Changes to a minibinder against a Chloroflexota NIPSNAP family protein

Target, a NIPSNAP family protein from Chloroflexota (possibly a single domain): MFFELRVYPLKPGKSQEFARYMDEEIIPYQLSKGMTVLASFLNDAEDTYVWIRRFADEAEKEALYDAVYNNDYWQNEVSPKLPHLMDRAGIEVTILKATPRSFMQ

Starting design, a 76-residue minibinder: SDKINKMMLGGDQIILSSSARGQRVFAPEKARDKLRNLVLKLSRSELRKIFKEMAPNASDEEIDEMIDIAKSVLLP

The predicted pose of the binder on its target:
Amino acid sequence: MFFELRVYPLKPGKSQEFARYMDEEIIPYQLSKGMTVLASFLNDAEDTYVWIRRFADEAEKEALYDAVYNNDYWQNEVSPKLPHLMDRAGIEVTILKATPRSFMQ
Amino acid sequence: SDKINKMMLGGDQIILSSSARGQRVFAPEKARDKLRNLVLKLSRSELRKIFKEMAPNASDEEIDEMIDIAKSVLLP
Repeated sequence: MFFELRVYPLKPGKSQEFARYMDEEIIPYQLSKGMTVLASFLNDAEDTYVWIRRFADEAEKEALYDAVYNNDYWQNEVSPKLPHLMDRAGIEVTILKATPRSFMQ
Repeated sequence: SDKINKMMLGGDQIILSSSARGQRVFAPEKARDKLRNLVLKLSRSELRKIFKEMAPNASDEEIDEMIDIAKSVLLP
């Protein structure tokens, strides 16, 4: 069991549009493939989007990545919209393990 | 601890790092776009072959680590 903490710099003035796209399209789509999404946030300055996904192990992560990203919907519909909303060059991903007191397990 | 892996794609250097600030990819935009397309379309077995060509001195463990970082960072 591990988590991805994903941190995305946003294009100026695009925070509300990006958060809406995440909430209405991307997160529901990823949930439909079996992805577990546990958190979705903007920072207070609204220049950064932060979200958390959970995986049972590396095998589950590889299978879910293939299901989510290796298809026409993601490649033709979602991926081309992202550069207008966020700075893909600035993405940071941290792999995390829960400690006993974490609510996220 | 902090790790830095380097590879070459079409004469461009790609740096894949894992540190306290997380996993990151540093590359010119066109090299980043090319790598993203490879990661989107190819199996892990195919990626191992290509990454080994791009980083011929990397160990098998370093190649798999580079694939993991590229997938995590380039597939938002």

All structures and binding outcomes were computed, not measured, and reflect how a prediction model judged each variant's interface.

The site spanned both strands and helices of the target. The binder's third strand paired with the target's backbone at V93. Its first helix lay against target Y69, Q75, R88 and A89, and its second reached target E62. The third helix and C-terminal residue met target R6, Y8, K61, Y65, Y69, L82 and I91. Each candidate was made from, and compared with, the working design, meaning the best one so far.

1. G22→L changed a binder loop glycine that grazed target V93 and T94, and R36→Q replaced a first-helix arginine that lay against target R88 despite their shared charge. Predicted binding was reduced, and the pair was dropped. L22 rested on target E92 and Q36 hydrogen-bonded to R88. Binder R21 also gained a backbone hydrogen bond with target I95, and binder E29 a salt bridge with R88. These apparently favorable contacts did not explain the decline, and neither change could be singled out.

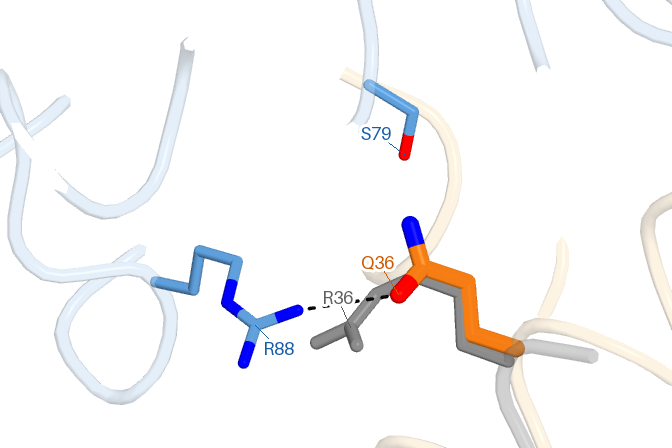
R36→Q near target S79 and R88, with the old side chain in gray, the new one in orange and target residues in blue. These views use one predicted model apiece and draw its polar contacts as dashes; the text goes by what most predictions agree on, which may be fewer bonds.

2. R44→N replaced the second-helix arginine that leaned on target E62 and formed a salt bridge with it, while K71→N replaced a third-helix lysine resting on target Y65. The combination was predicted to be damaging and was set aside. N44 hydrogen-bonded to E62 and N71 still met Y65. Among other shifts, binder D68 gained a salt bridge to target K61, but binder D33 lost its bridge to R88 and binder V73 left I91. Trading a charge pair for a short neutral side chain may have contributed.

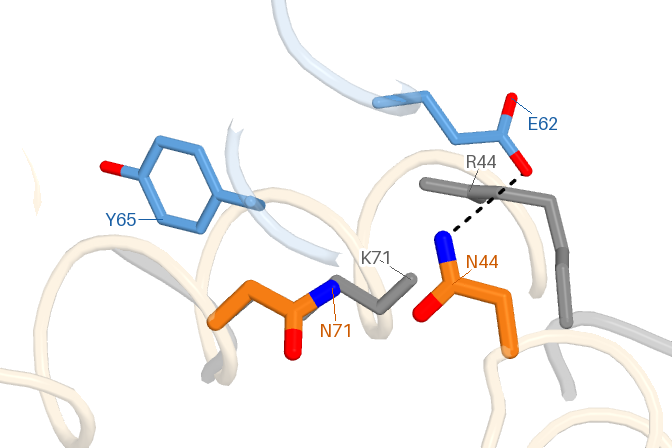
R44→N and K71→N, shown with target E62 and Y65.

3. V73→W put the largest side chain in place of a third-helix valine that sat against target I91. Predicted binding was sharply reduced, so valine stayed. The binder could not be placed reliably, leaving no new contacts to interpret. The space beside I91 probably suited a compact hydrophobic group and could not hold an indole ring.

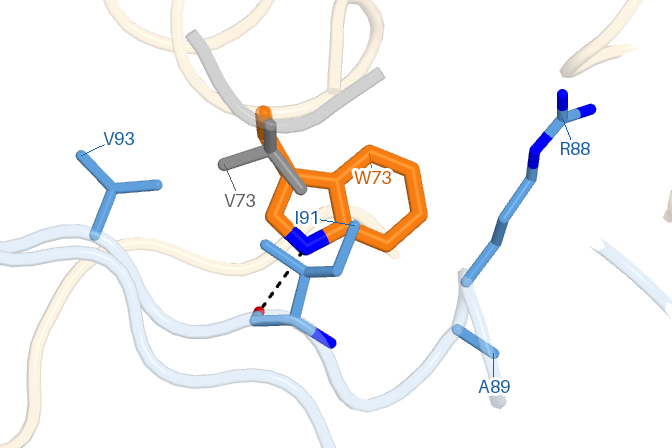
V73→W among target R88, A89, I91 and V93.

4. R36→K and L40→K both altered the first helix, where the arginine had touched target R88 and the leucine target Y69 and Q75. This candidate was predicted to be severely damaging and was discarded. Its modelled arrangement was too uncertain to read. Losing arginine's flat guanidinium group or bringing a charge up to the Y69 ring could each have been costly, but the effects were not separable.

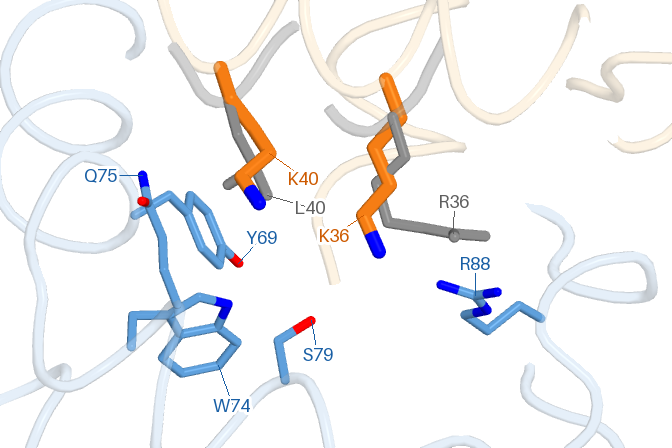
R36→K and L40→K with target Y69, W74, Q75, S79 and R88.

5. R21→V and G22→S changed adjacent loop residues, the first in light contact with target E92 and T94, the second with V93 and T94. Together they reduced predicted binding, and neither was kept. The V21 backbone hydrogen-bonded to T94, while S22 only skimmed the target strand. The contacts offered no clear cause, though both changes could have restricted the loop's shape.

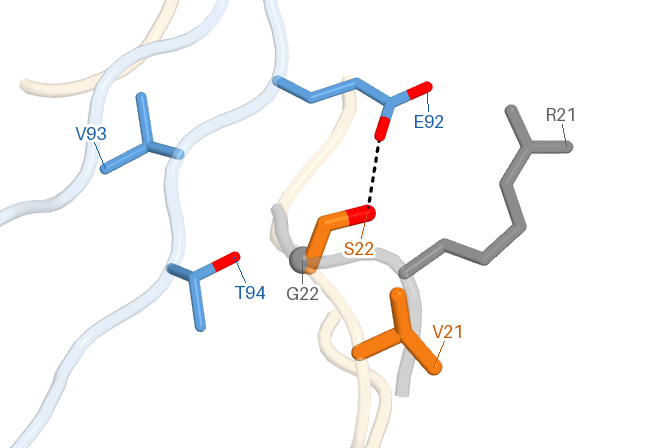
R21→V and G22→S beside target E92, V93 and T94.

6. R44→K exchanged one positive residue for another where the arginine lay against target E62 in a salt bridge. The exchange was predicted to be damaging, and arginine was retained. K44 preserved the salt bridge but not the close packing. Charge alone seemed insufficient, perhaps because arginine's longer reach and broader tip engaged the carboxylate better.

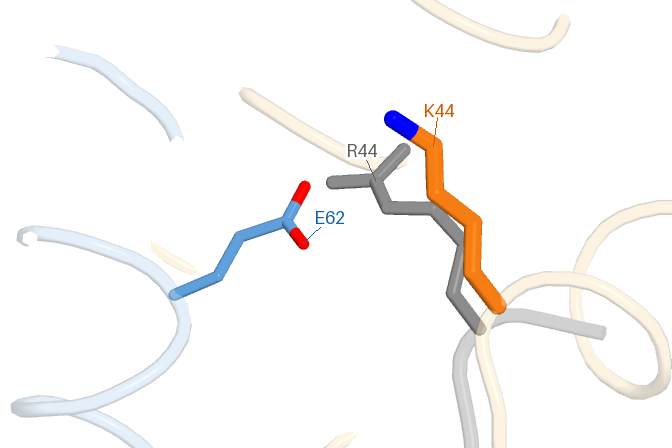
R44→K opposite target E62.

7. G22→R placed a long, charged side chain on the loop glycine that brushed target V93 and T94. Predicted binding was greatly reduced, and the change was rejected. No dependable model of the complex emerged. Leucine and serine here had also appeared in poorer candidates, so the turn into the third strand may have needed glycine's small size or backbone freedom.

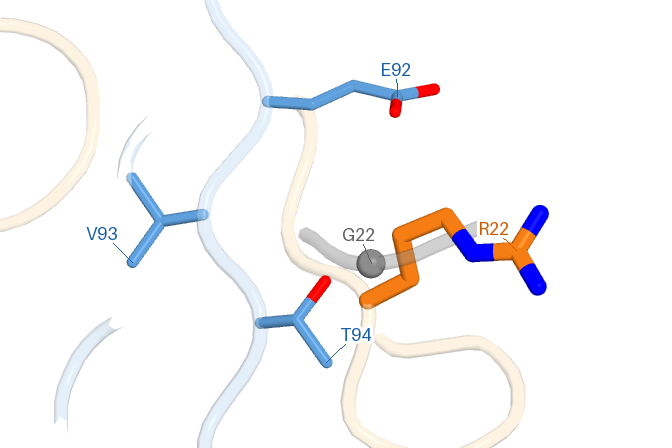
G22→R next to target E92, V93 and T94.

8. R21→E reversed the charge of a loop residue on the fringe of target E92 and T94. With predicted binding reduced, the working design kept its arginine. E21 made the same faint contacts. A positive residue near the acidic E92 may have helped at a distance, which would also fit the earlier candidate carrying valine here.

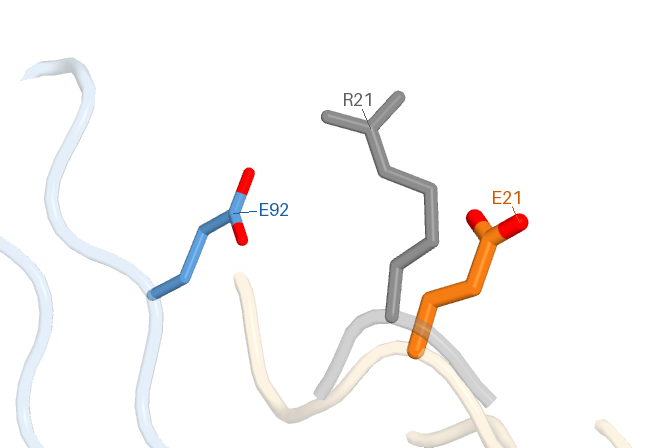
R21→E in the vicinity of target E92.

9. R32→Y introduced an aromatic ring where a first-helix arginine rested on target A89. It was predicted to be damaging and was not adopted. Y32 touched both R88 and A89 and hydrogen-bonded to the R88 backbone. The added contacts did not account for the result, a reminder that a busier interface need not be a better one.

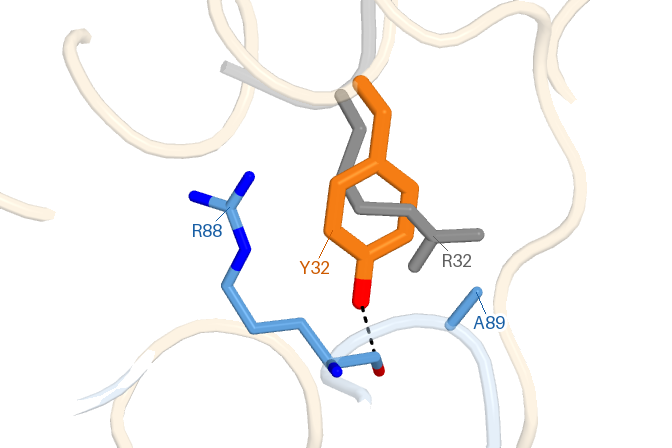
R32→Y alongside target R88 and A89.

10. Q23→M changed the third-strand residue that lay on target V93 and paired with its backbone. P76→L changed the terminal proline, which touched target Y8, L82 and I91 and made a backbone hydrogen bond to Y69. Predicted binding was improved, and both entered the working design. M23 kept the strand pairing and extended to target I95, while L76 met target Y8, W74, L82 and M86, its backbone bonding to R88. Other polar contacts rearranged, with binder K41 gaining a hydrogen bond to target Q75 and binder D33 losing its salt bridge. Better coverage of hydrophobic surface was the likely benefit, though each change's share was unknown.

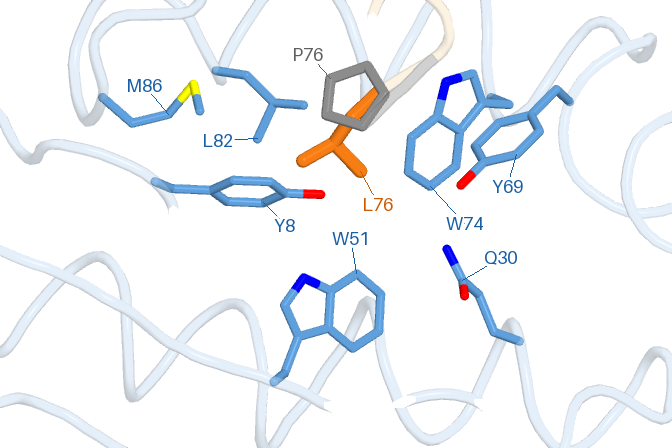
P76→L with target Y8, Q30, W51, Y69, W74, L82 and M86.

11. R36→D reversed the charge of the first-helix arginine, which now hydrogen-bonded to target S79 while remaining near target R88. The reversal was predicted to be strongly damaging and was abandoned. D36 formed a salt bridge with R88, and the binder's terminal backbone found new hydrogen bonds, but binder R32, K41 and R44 lost their respective links to target A89, Q75 and E62. The new charge pair may have pulled the binder out of position. Every candidate lacking R36 had fared worse, suggesting that its length and shape outweighed any repulsion.

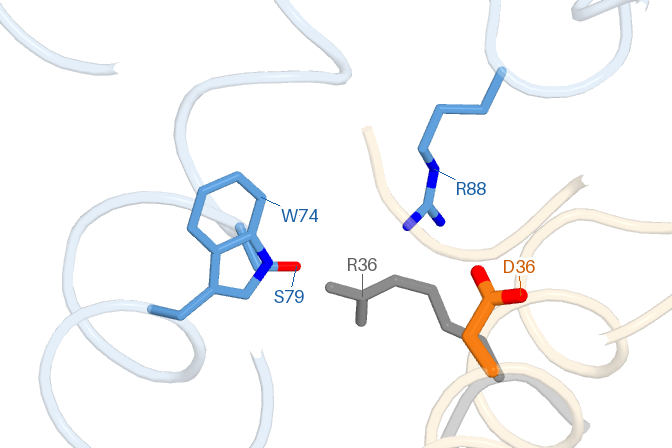
R36→D near target W74, S79 and R88.

12. L40→A shortened the first-helix leucine that pressed on target Y69 and Q75. This was predicted to be advantageous and was carried forward. A40 made only glancing contact with Y69, N70 and Q75, and binder K41 lost its hydrogen bond to Q75. Meanwhile, the backbone of binder L76 switched from target R88 to R6 and Y8. Less bulk at position 40 plausibly let the C-terminus settle better, a reading compatible with the poor candidate that had a long lysine here.

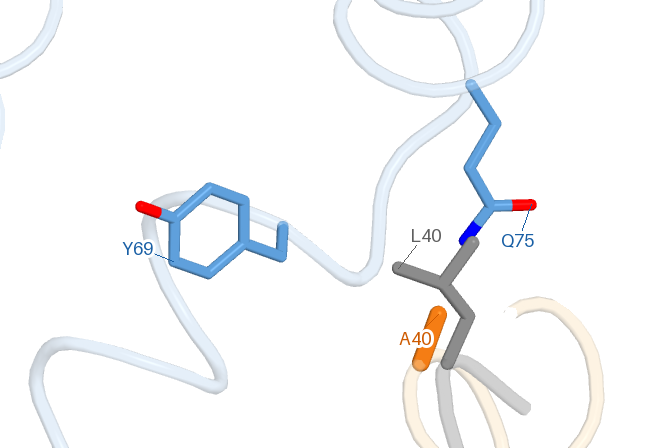
L40→A facing target Y69 and Q75.

13. D2→S removed a negative charge from the binder's N-terminal loop, which had no lasting contact with the target. Predicted binding was essentially unchanged, and aspartate stayed. S2 was likewise away from the interface, probably the reason it mattered little. A backbone hydrogen bond appeared between binder L75 and target R88 without evident benefit.

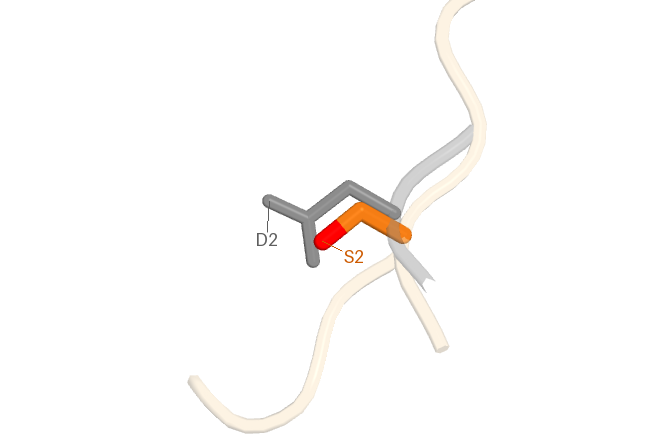
D2→S, with no target residue near enough to be drawn.

14. R24→K and R44→K replaced the third-strand arginine salt-bridged to target E92 and the second-helix arginine salt-bridged to target E62. Predicted binding was reduced, so both arginines remained. K24 retained its packing and salt bridge, whereas K44 scarcely reached E62. Binder D68 paired with target K61 but also approached the like-charged E58. Since R44→K alone had been damaging in the starting design, it was the likelier cause, and the effect of K24 stayed unresolved.

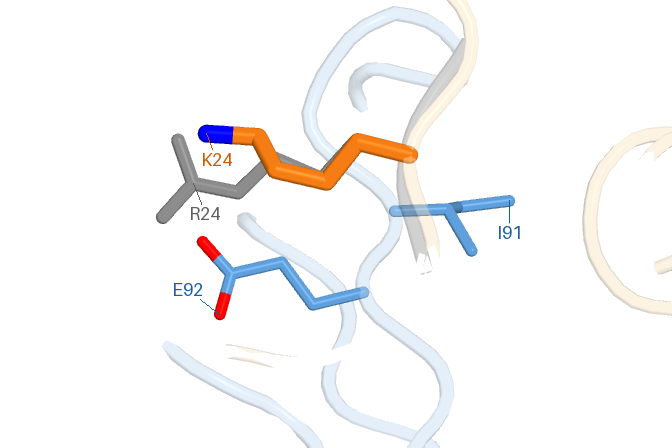
R24→K beside target I91 and E92.

15. S72→W replaced a third-helix serine that hydrogen-bonded to target K61 and, through its backbone, to target R6. The change was predicted to be damaging and was left out. W72 kept the R6 bond and spread over target K61, Y65 and I95, but the K61 hydrogen bond disappeared, as did the backbone bonds from binder L76 to R6 and Y8. The ring seemed to gain surface at the cost of unseating the C-terminus.

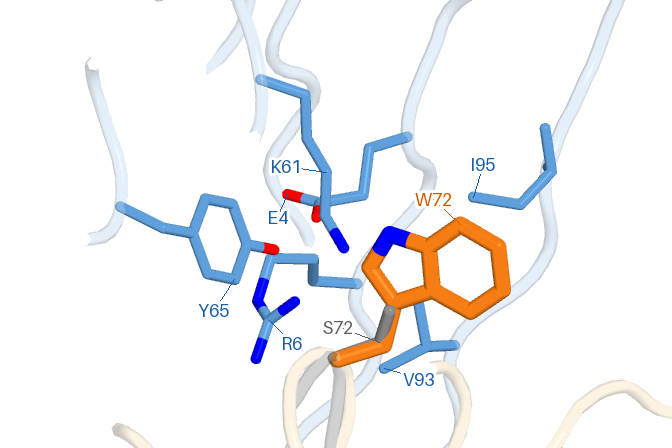
S72→W amid target E4, R6, K61, Y65, V93 and I95.

16. L76→F changed the terminal leucine, by then surrounded by target Y8, I26, W51, Y69, W74 and L82, with its backbone bonded to R6 and Y8. Predicted binding was improved, and phenylalanine joined the working design. F76 kept those packing partners and also reached target F18 and M22, while its backbone bonds moved to R53 and Y69. Binder K41 eased away from target Q75. The progression from proline through leucine to phenylalanine suggested a deep, aromatic-rich pocket that the larger ring filled more completely.

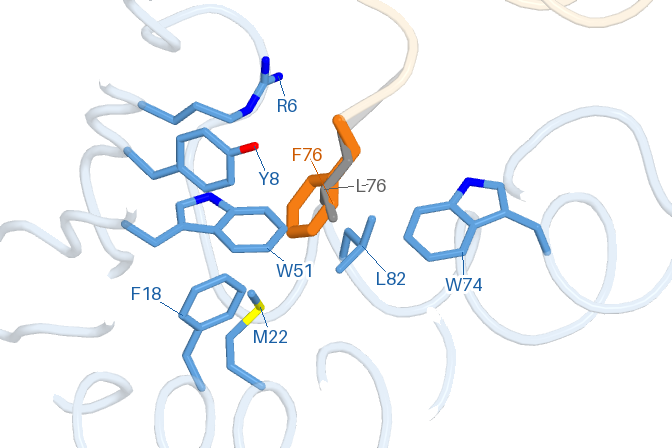
L76→F with target R6, Y8, F18, M22, W51, W74 and L82.

17. M23→F put a ring at the third-strand position where methionine covered target V93 and I95. It was predicted to be tolerated, with no clear gain, so methionine was kept. F23 covered the same residues and preserved the backbone pairing with V93. This patch appeared to accept either hydrophobic shape.

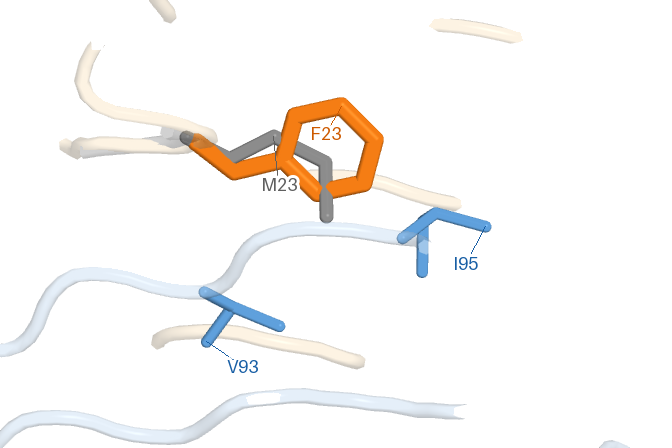
M23→F against target V93 and I95.

18. K41→E reversed the charge of a first-helix lysine that now only brushed target N70 and Q75. This left predicted binding about unchanged, and the working design stood. E41 remained just as loosely associated with those neutral residues, so charge probably counted for little at this edge.

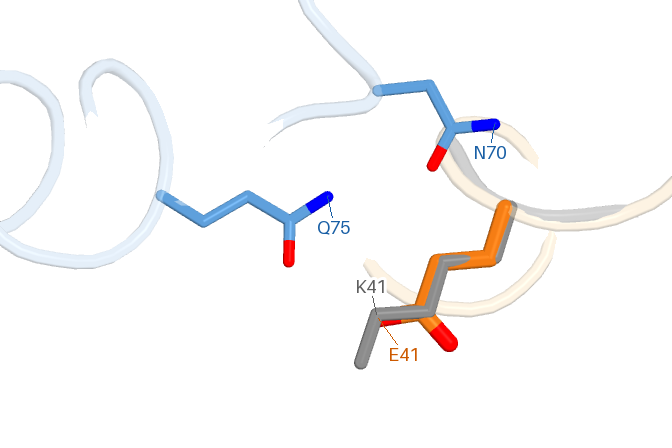
K41→E near target N70 and Q75.

The best design overall carried Q23→M, L40→A and P76→F, and its predicted binding was greatly improved over the start, with a confidently modelled interface. Its sequence was: SDKINKMMLGGDQIILSSSARGMRVFAPEKARDKLRNLVAKLSRSELRKIFKEMAPNASDEEIDEMIDIAKSVLLF

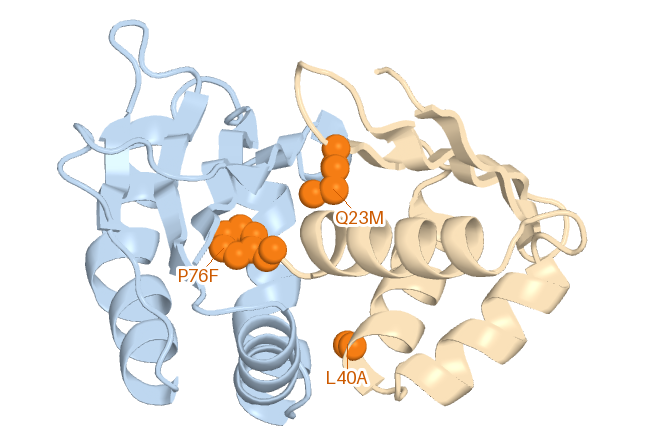
The whole final complex, with the target in pale blue, the binder in pale orange and side chains that differ from the start as orange spheres.

For this target, the predictions favored a large hydrophobic residue at binder position 76, with phenylalanine the best of those tried in the pocket lined by target Y8, F18, M22, I26, W51, Y69, W74 and L82. They also favored a binder strand paired with target V93, with methionine or phenylalanine at 23 covering V93 and I95. Small side chains were preferred elsewhere in the binder: alanine at 40, serine at 72 by target K61, valine at 73 against target I91, and glycine at 22 ahead of the strand.

Around that core, the preferred designs kept binder arginines at 44 for target E62, at 36 beside R88, at 32 on A89 and at 21 near E92, with a salt bridge from 24 to E92 as well. Binder positions 2 and 41 tolerated the changes tried. The predictions argued against tryptophan at 72 or 73, replacing the glycine at 22, shortening the arginine at 44, and placing an acid at 21 or 36, even where the change added an attractive local contact.